Mutations in a minibinder against a Komagataeibacter transcriptional regulator

The binder covered a mostly helical patch of a Komagataeibacter transcriptional regulator, where exposed tryptophans lay beside a glycine and a histidine, with lysines at either end. Helices 1 and 4 of the 76-residue minibinder faced this surface.

Target sequence: MKTHVLQKAVNFFGSQSGLAKAVGKKQGHVWWWLNKSTRVPVEIALRIEKATRGEISREELRPDLFDGVTVVRPTGQFVQGESGQ

Starting binder sequence: SDDPLYAKLGALSVNQLKVVATSLAVKAGVSVGEVKREIRNATDEQVFGKIVDIIDDAKDPAAIKREANRVIALFQ

A model of the two together, with the target as the first chain:
């Protein structure tokens, strides 16, 4: 499952270019995440969570970093993912 | 759509990626010194990402892609 959730994010935005635009990156960066690293940088995971309004969470994208982490989110945001903002 | 260039770049070592990035900086007319400083201690992902930025920010991305392919061929 190394790219399953990231492919879900690509599908959410319609294309690799759509995801890239949503997170302020280029299609080539998305290619690398899908094909080489099979994970997004943590800051990109947070941007995806925000841009999907929590439908794709930081915990889904980076379970290696957020397994066992208690997350508190402000009222009126989404209810998942560790909130720094 | 997938450009075959990305797969070729993805097969390179970090040091080979640095050679490509430096050559592309020269070809694109961006500061070679700044690119070299940025990539000096960078991971393969970071150097690959810099190459993508140089290509996509260039006035003639096709010319920069041709240069990338030319440099990659030198490793073969």
């Amino acid at each position: 499952m190394k790219t399953h959730v990231l492919q879900k994010a690509v599908n959410f935005f319609g294309s690799q270019s759509g995801l890239a635009k949503a997170v302020g990156k280029k299609q080539g960066h998305v290619w690398w995440w899908l094909n080489k690293s099979t994970r997004v940088p943590v800051e990109i995971a947070l941007r995806i969570e925000k841009a999907t309004r929590g439908e794709i969470s930081r915990e889904e994208l980076r379970p290696d970093l957020f397994d066992g982490v208690t997350v508190v989110r402000p009222t009126g945001q989404f209810v998942q993912g560790e909130s720094g903002q | 759509s997938d450009d075959p260039l990305y797969a070729k770049l993805g097969a390179l070592s970090v040091n080979q990626l640095k050679v490509v990035a430096t050559s592309l900086a020269v070809k694109a007319g961006v500061s070679v010194g700044e690119v070299k400083r940025e990539i000096r201690n960078a991971t393969d992902e970071q150097v690959f990402g810099k190459i993508v930025d140089i290509i996509d920010d260039a006035k003639d991305p096709a010319a920069i892609k041709r240069e990338a392919n030319r440099v990659i061929a030198l490793f073969q």

Nothing was measured experimentally; all structures and outcomes were computed. Each mutant was made from, and compared with, the best design so far.

F48I/D53E altered binder F48, which lay against target W31 and W32, and binder D53, which hydrogen-bonded to target H29. The mutant showed a large loss in predicted affinity. It could not be placed reliably on the target. Losing aromatic packing may have mattered, but the two effects could not be separated.

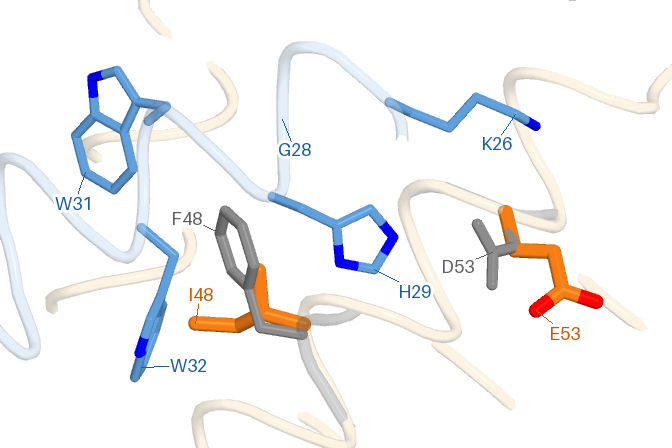
F48I/D53E laid onto the earlier pose near target K26, H29, W31 and W32, with old side chains gray, new ones orange and target residues blue. Dashes in these pictures mark polar contacts in a single prediction; some don't hold up in repeat predictions, and the text doesn't count them.

V52L lengthened a binder side chain that touched target K26 and G28. The predicted effect was, in a word, neutral. Leucine contacted G28 and H29 instead, and binder D57 lost its salt bridge to K26, suggesting some latitude here. Valine was retained.

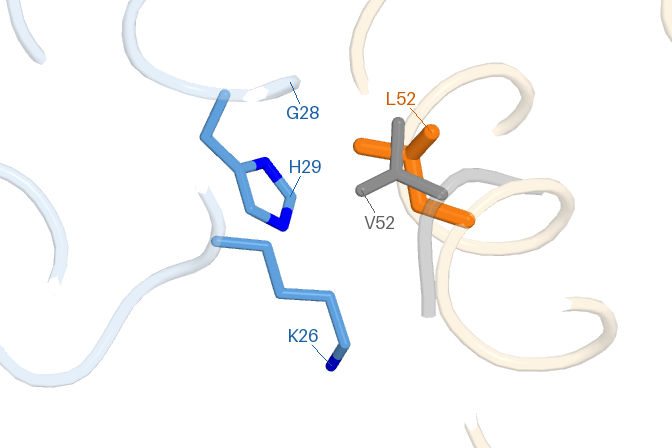
V52L with target K26, G28 and H29.

D56N neutralized a binder aspartate resting against target K26. With this change, the binder was predicted to grip more loosely. Asparagine still touched K26, probably with less electrostatic attraction. The D57 salt bridge also disappeared, although V52L had lost it without penalty.

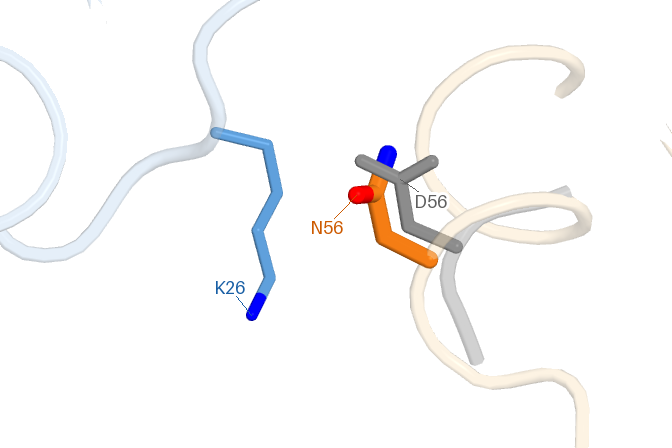
D56N with target K26.

Y6I replaced the binder tyrosine lying over target G28 and W31. Predicted affinity fell. Isoleucine touched the same residues, while the D57 salt bridge was again lost. A branched side chain may have covered the glycine and tryptophan less well than a flat ring.

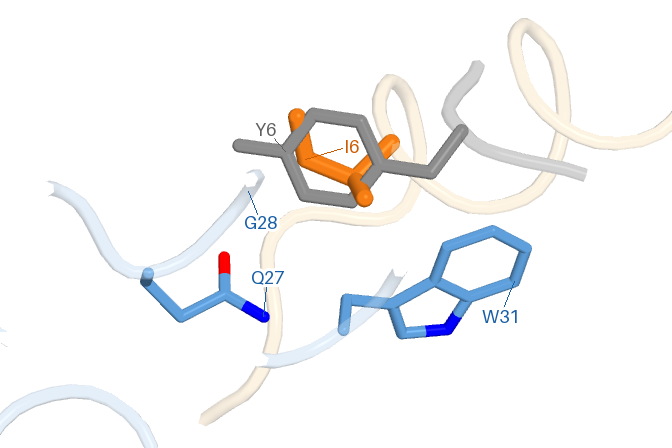
Y6I with target Q27, G28 and W31.

E34K/G49A changed binder E34, on helix 3 and without lasting target contact, and binder G49, which grazed target H29. The prediction was better, and both mutations were carried forward. K34 also made no lasting contact, but A49 formed a backbone hydrogen bond with H29, which binder V52 now touched too. Alanine may have steadied helix 4, though neither mutation was tested alone.

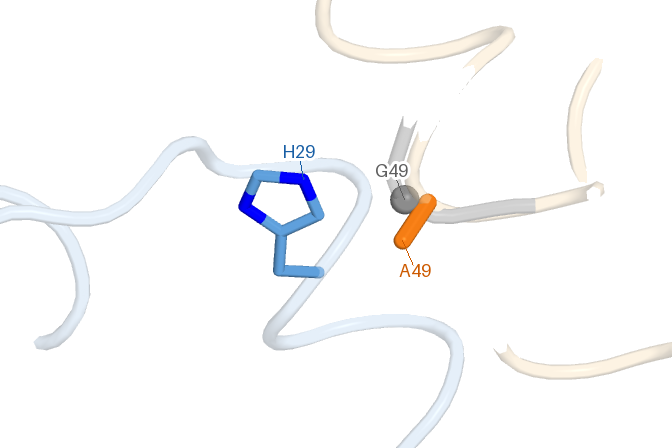
G49A with target H29.

D2S removed a binder aspartate that, at this stage, hydrogen-bonded to target Q16 and lay against W31. The binder was then expected to hold far more tightly, and the mutation was kept. Serine had no persistent target contact, so the contacts did not explain the gain. A carboxylate may have been unfavorable beside the tryptophan.

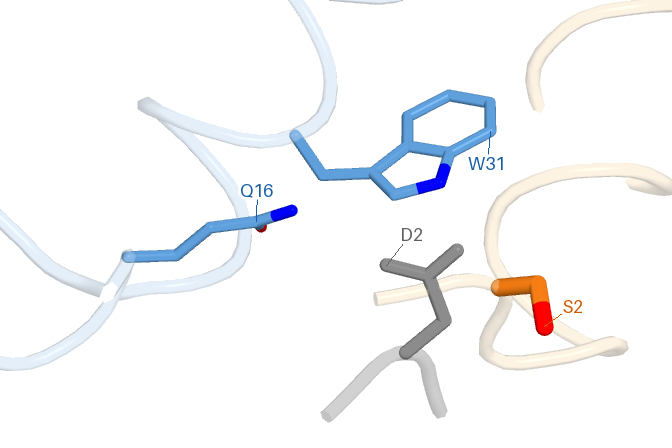
D2S with target Q16 and W31.

V52E introduced a charge where binder valine met target K26, G28 and H29. This mutant suffered a large loss in computed affinity. Glutamate hydrogen-bonded to the backbone of G28 and H29, and binder E45 reached H29, but the A49 hydrogen bond vanished. The new bonds probably did not repay the cost of stripping water from a carboxylate.

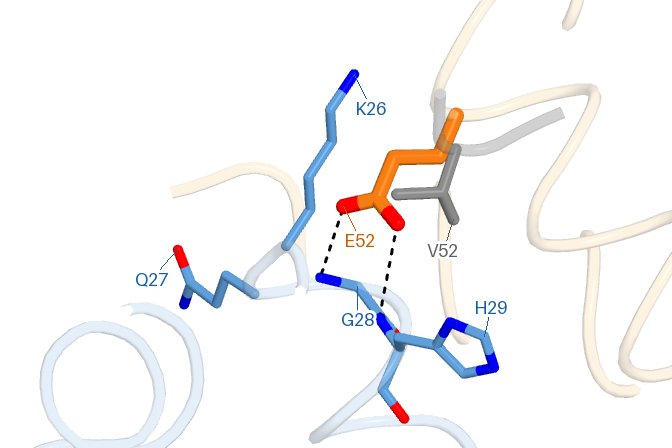
V52E with target K26, Q27, G28 and H29.

V52I added one carbon to the same valine, against target K26, G28 and H29. The computed outcome was neutral, and valine stayed. Isoleucine preserved these contacts, consistent with a site that accepted aliphatic side chains without rewarding extra bulk.

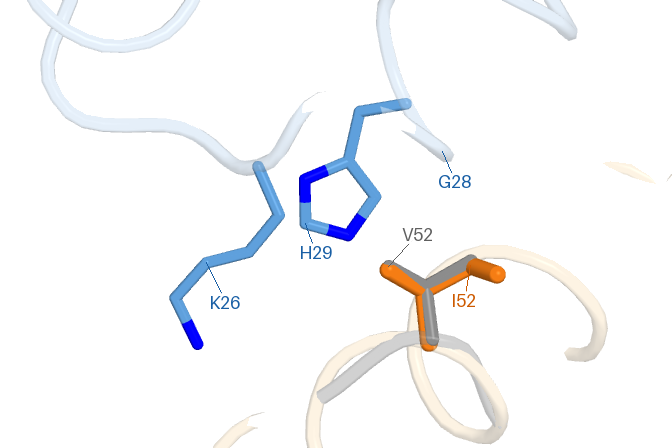
V52I with target K26, G28 and H29.

D44S shortened and neutralized a binder residue touching target W32. The modelled grip was about as tight as before, and the mutation was not adopted. Serine still met W32, so this contact apparently needed no charge.

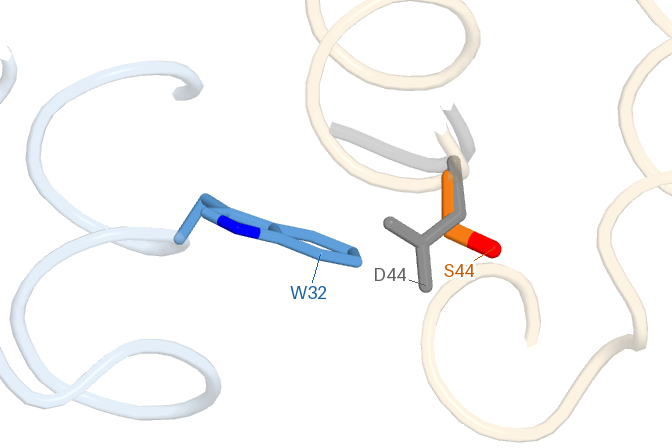
D44S with target W32.

D3N placed an amide at binder position 3, where aspartate only brushed target W31. Predicted affinity rose, and this mutant became the best design so far. Asparagine hydrogen-bonded to target Q27 and settled against W31. Unlike a carboxylate, an amide can donate hydrogen bonds, and its neutrality probably eased the approach to the ring.

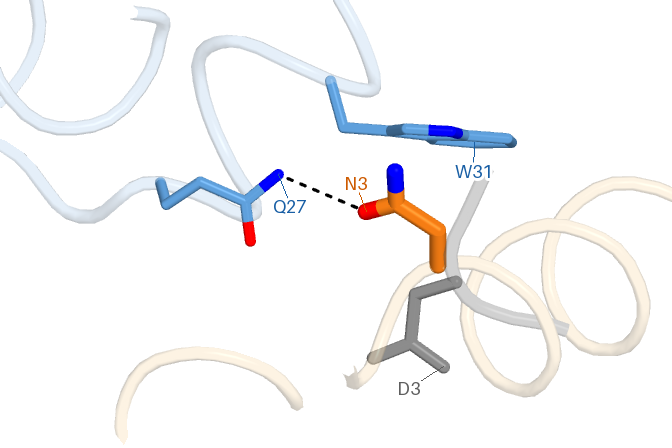
D3N with target Q27 and W31.

D53S removed a binder carboxylate that by then formed a salt bridge with target K26. The prediction was far worse. Serine made no stable target contact, and binder N3 slipped off W31. The charge pair probably helped anchor the whole pose.

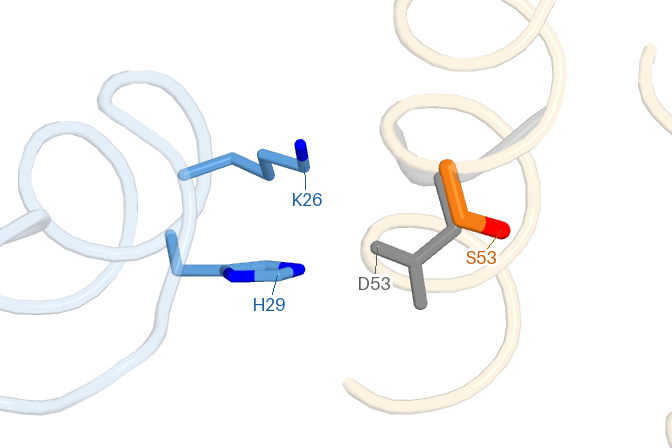
D53S with target K26 and H29.

G10A added a methyl group to binder G10, which shared a backbone hydrogen bond with target K36. The binder was expected to hold about equally well, so glycine remained. Alanine kept the bond and touched W31, suggesting room for a small side chain but little benefit.

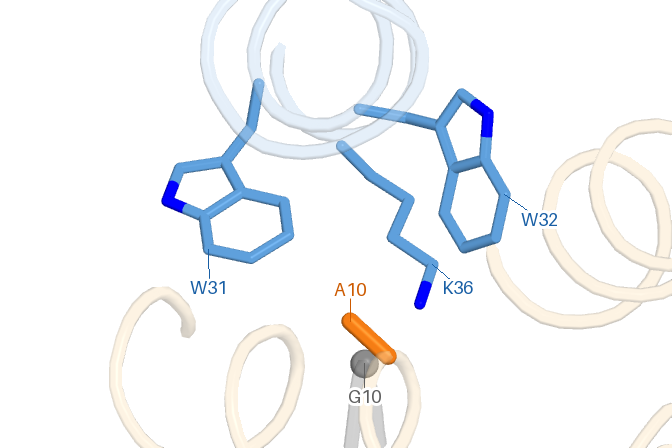
G10A with target W31, W32 and K36.

G10E put a long acidic side chain at that same backbone contact with target K36. The mutant lost predicted affinity. Glutamate formed a salt bridge with K36 and pressed against W31, W32 and K36. Crowding a charge against the tryptophans may have outweighed the ion pair.

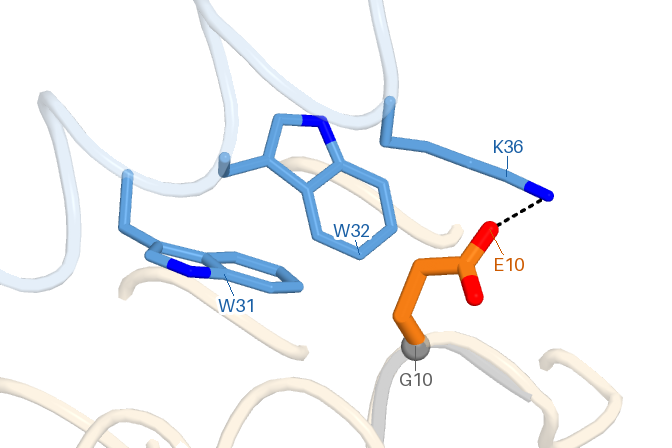
G10E with target W31, W32 and K36.

Y6S exchanged the binder ring covering target G28 and W31 for a small polar group. The computed result was far worse. Serine touched only W31, and binder N3 lost its packing there. Together with the milder penalty for isoleucine, this suggested a need for broad nonpolar coverage.

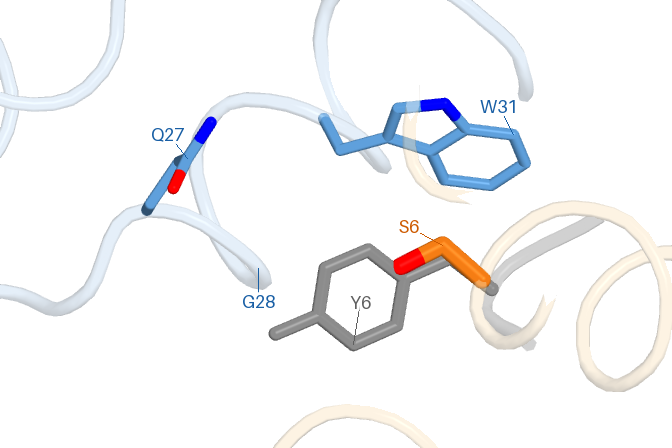
Y6S with target Q27, G28 and W31.

A49R enlarged the binder residue that had a backbone hydrogen bond with target H29. A looser grip was predicted. Arginine lay against H29 without that bond, while binder D53 gained one to the histidine. The bulky cation may have disturbed the close approach of helix 4.

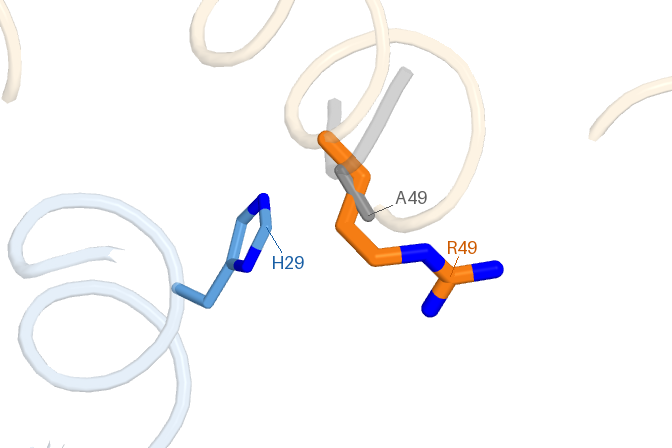
A49R with target H29.

V52H/D53Q replaced both the binder valine touching target K26, G28 and H29 and the aspartate paired with K26. Predicted affinity dropped sharply. No dependable bound arrangement emerged. The loss agreed with the earlier penalties for V52E and D53S, but could not be assigned to either mutation.

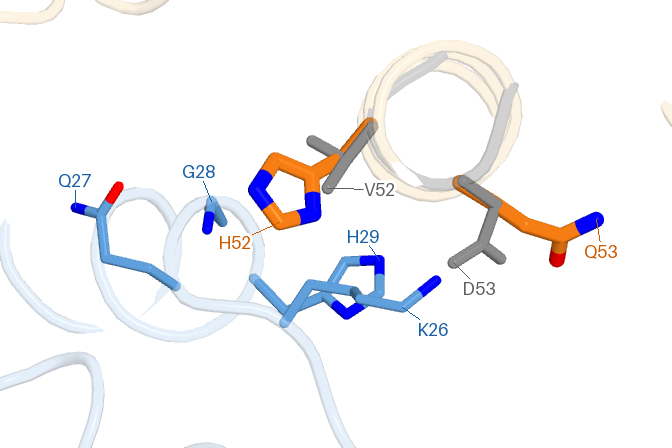
V52H/D53Q laid onto the earlier pose near target K26, Q27, G28 and H29.

The best design overall carried D2S/D3N/E34K/G49A. It had a confidently modelled interface and was predicted to bind far better than the starting design.

Final binder sequence: SSNPLYAKLGALSVNQLKVVATSLAVKAGVSVGKVKREIRNATDEQVFAKIVDIIDDAKDPAAIKREANRVIALFQ

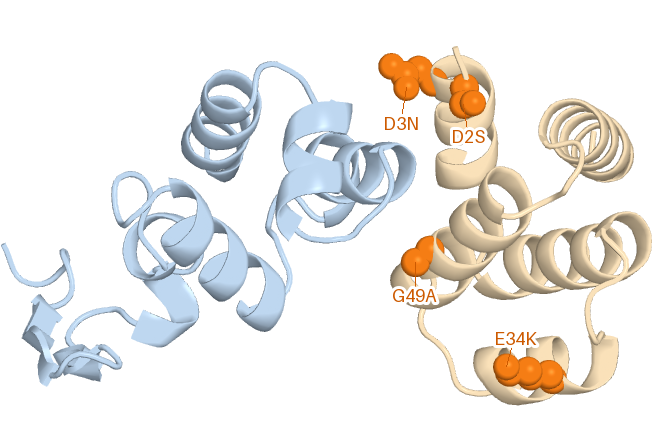
The final complex, with the target pale blue, the binder pale orange and side chains differing from the start as orange spheres.

Overall, the predictions favored a binder that covered target G28, W31 and W32 with nonpolar groups and offered acids to target K26. On binder helix 1, this meant an aromatic ring at position 6, serine at 2, asparagine at 3 to reach target Q27, and glycine or alanine at 10 beside target K36. On helix 4, it meant alanine at 49 near target H29 (introduced only together with K34), valine, leucine or isoleucine at 52, and aspartates at 53 and 56. Binder F48 spanned W31 and W32 but was never varied alone, and position 44 accepted aspartate or serine. The predictions argued against acids at binder positions 2, 3, 10 and 52, arginine at 49, a smaller side chain at 6, and neutralizing 53 or 56. New hydrogen bonds or salt bridges did not by themselves ensure a predicted gain.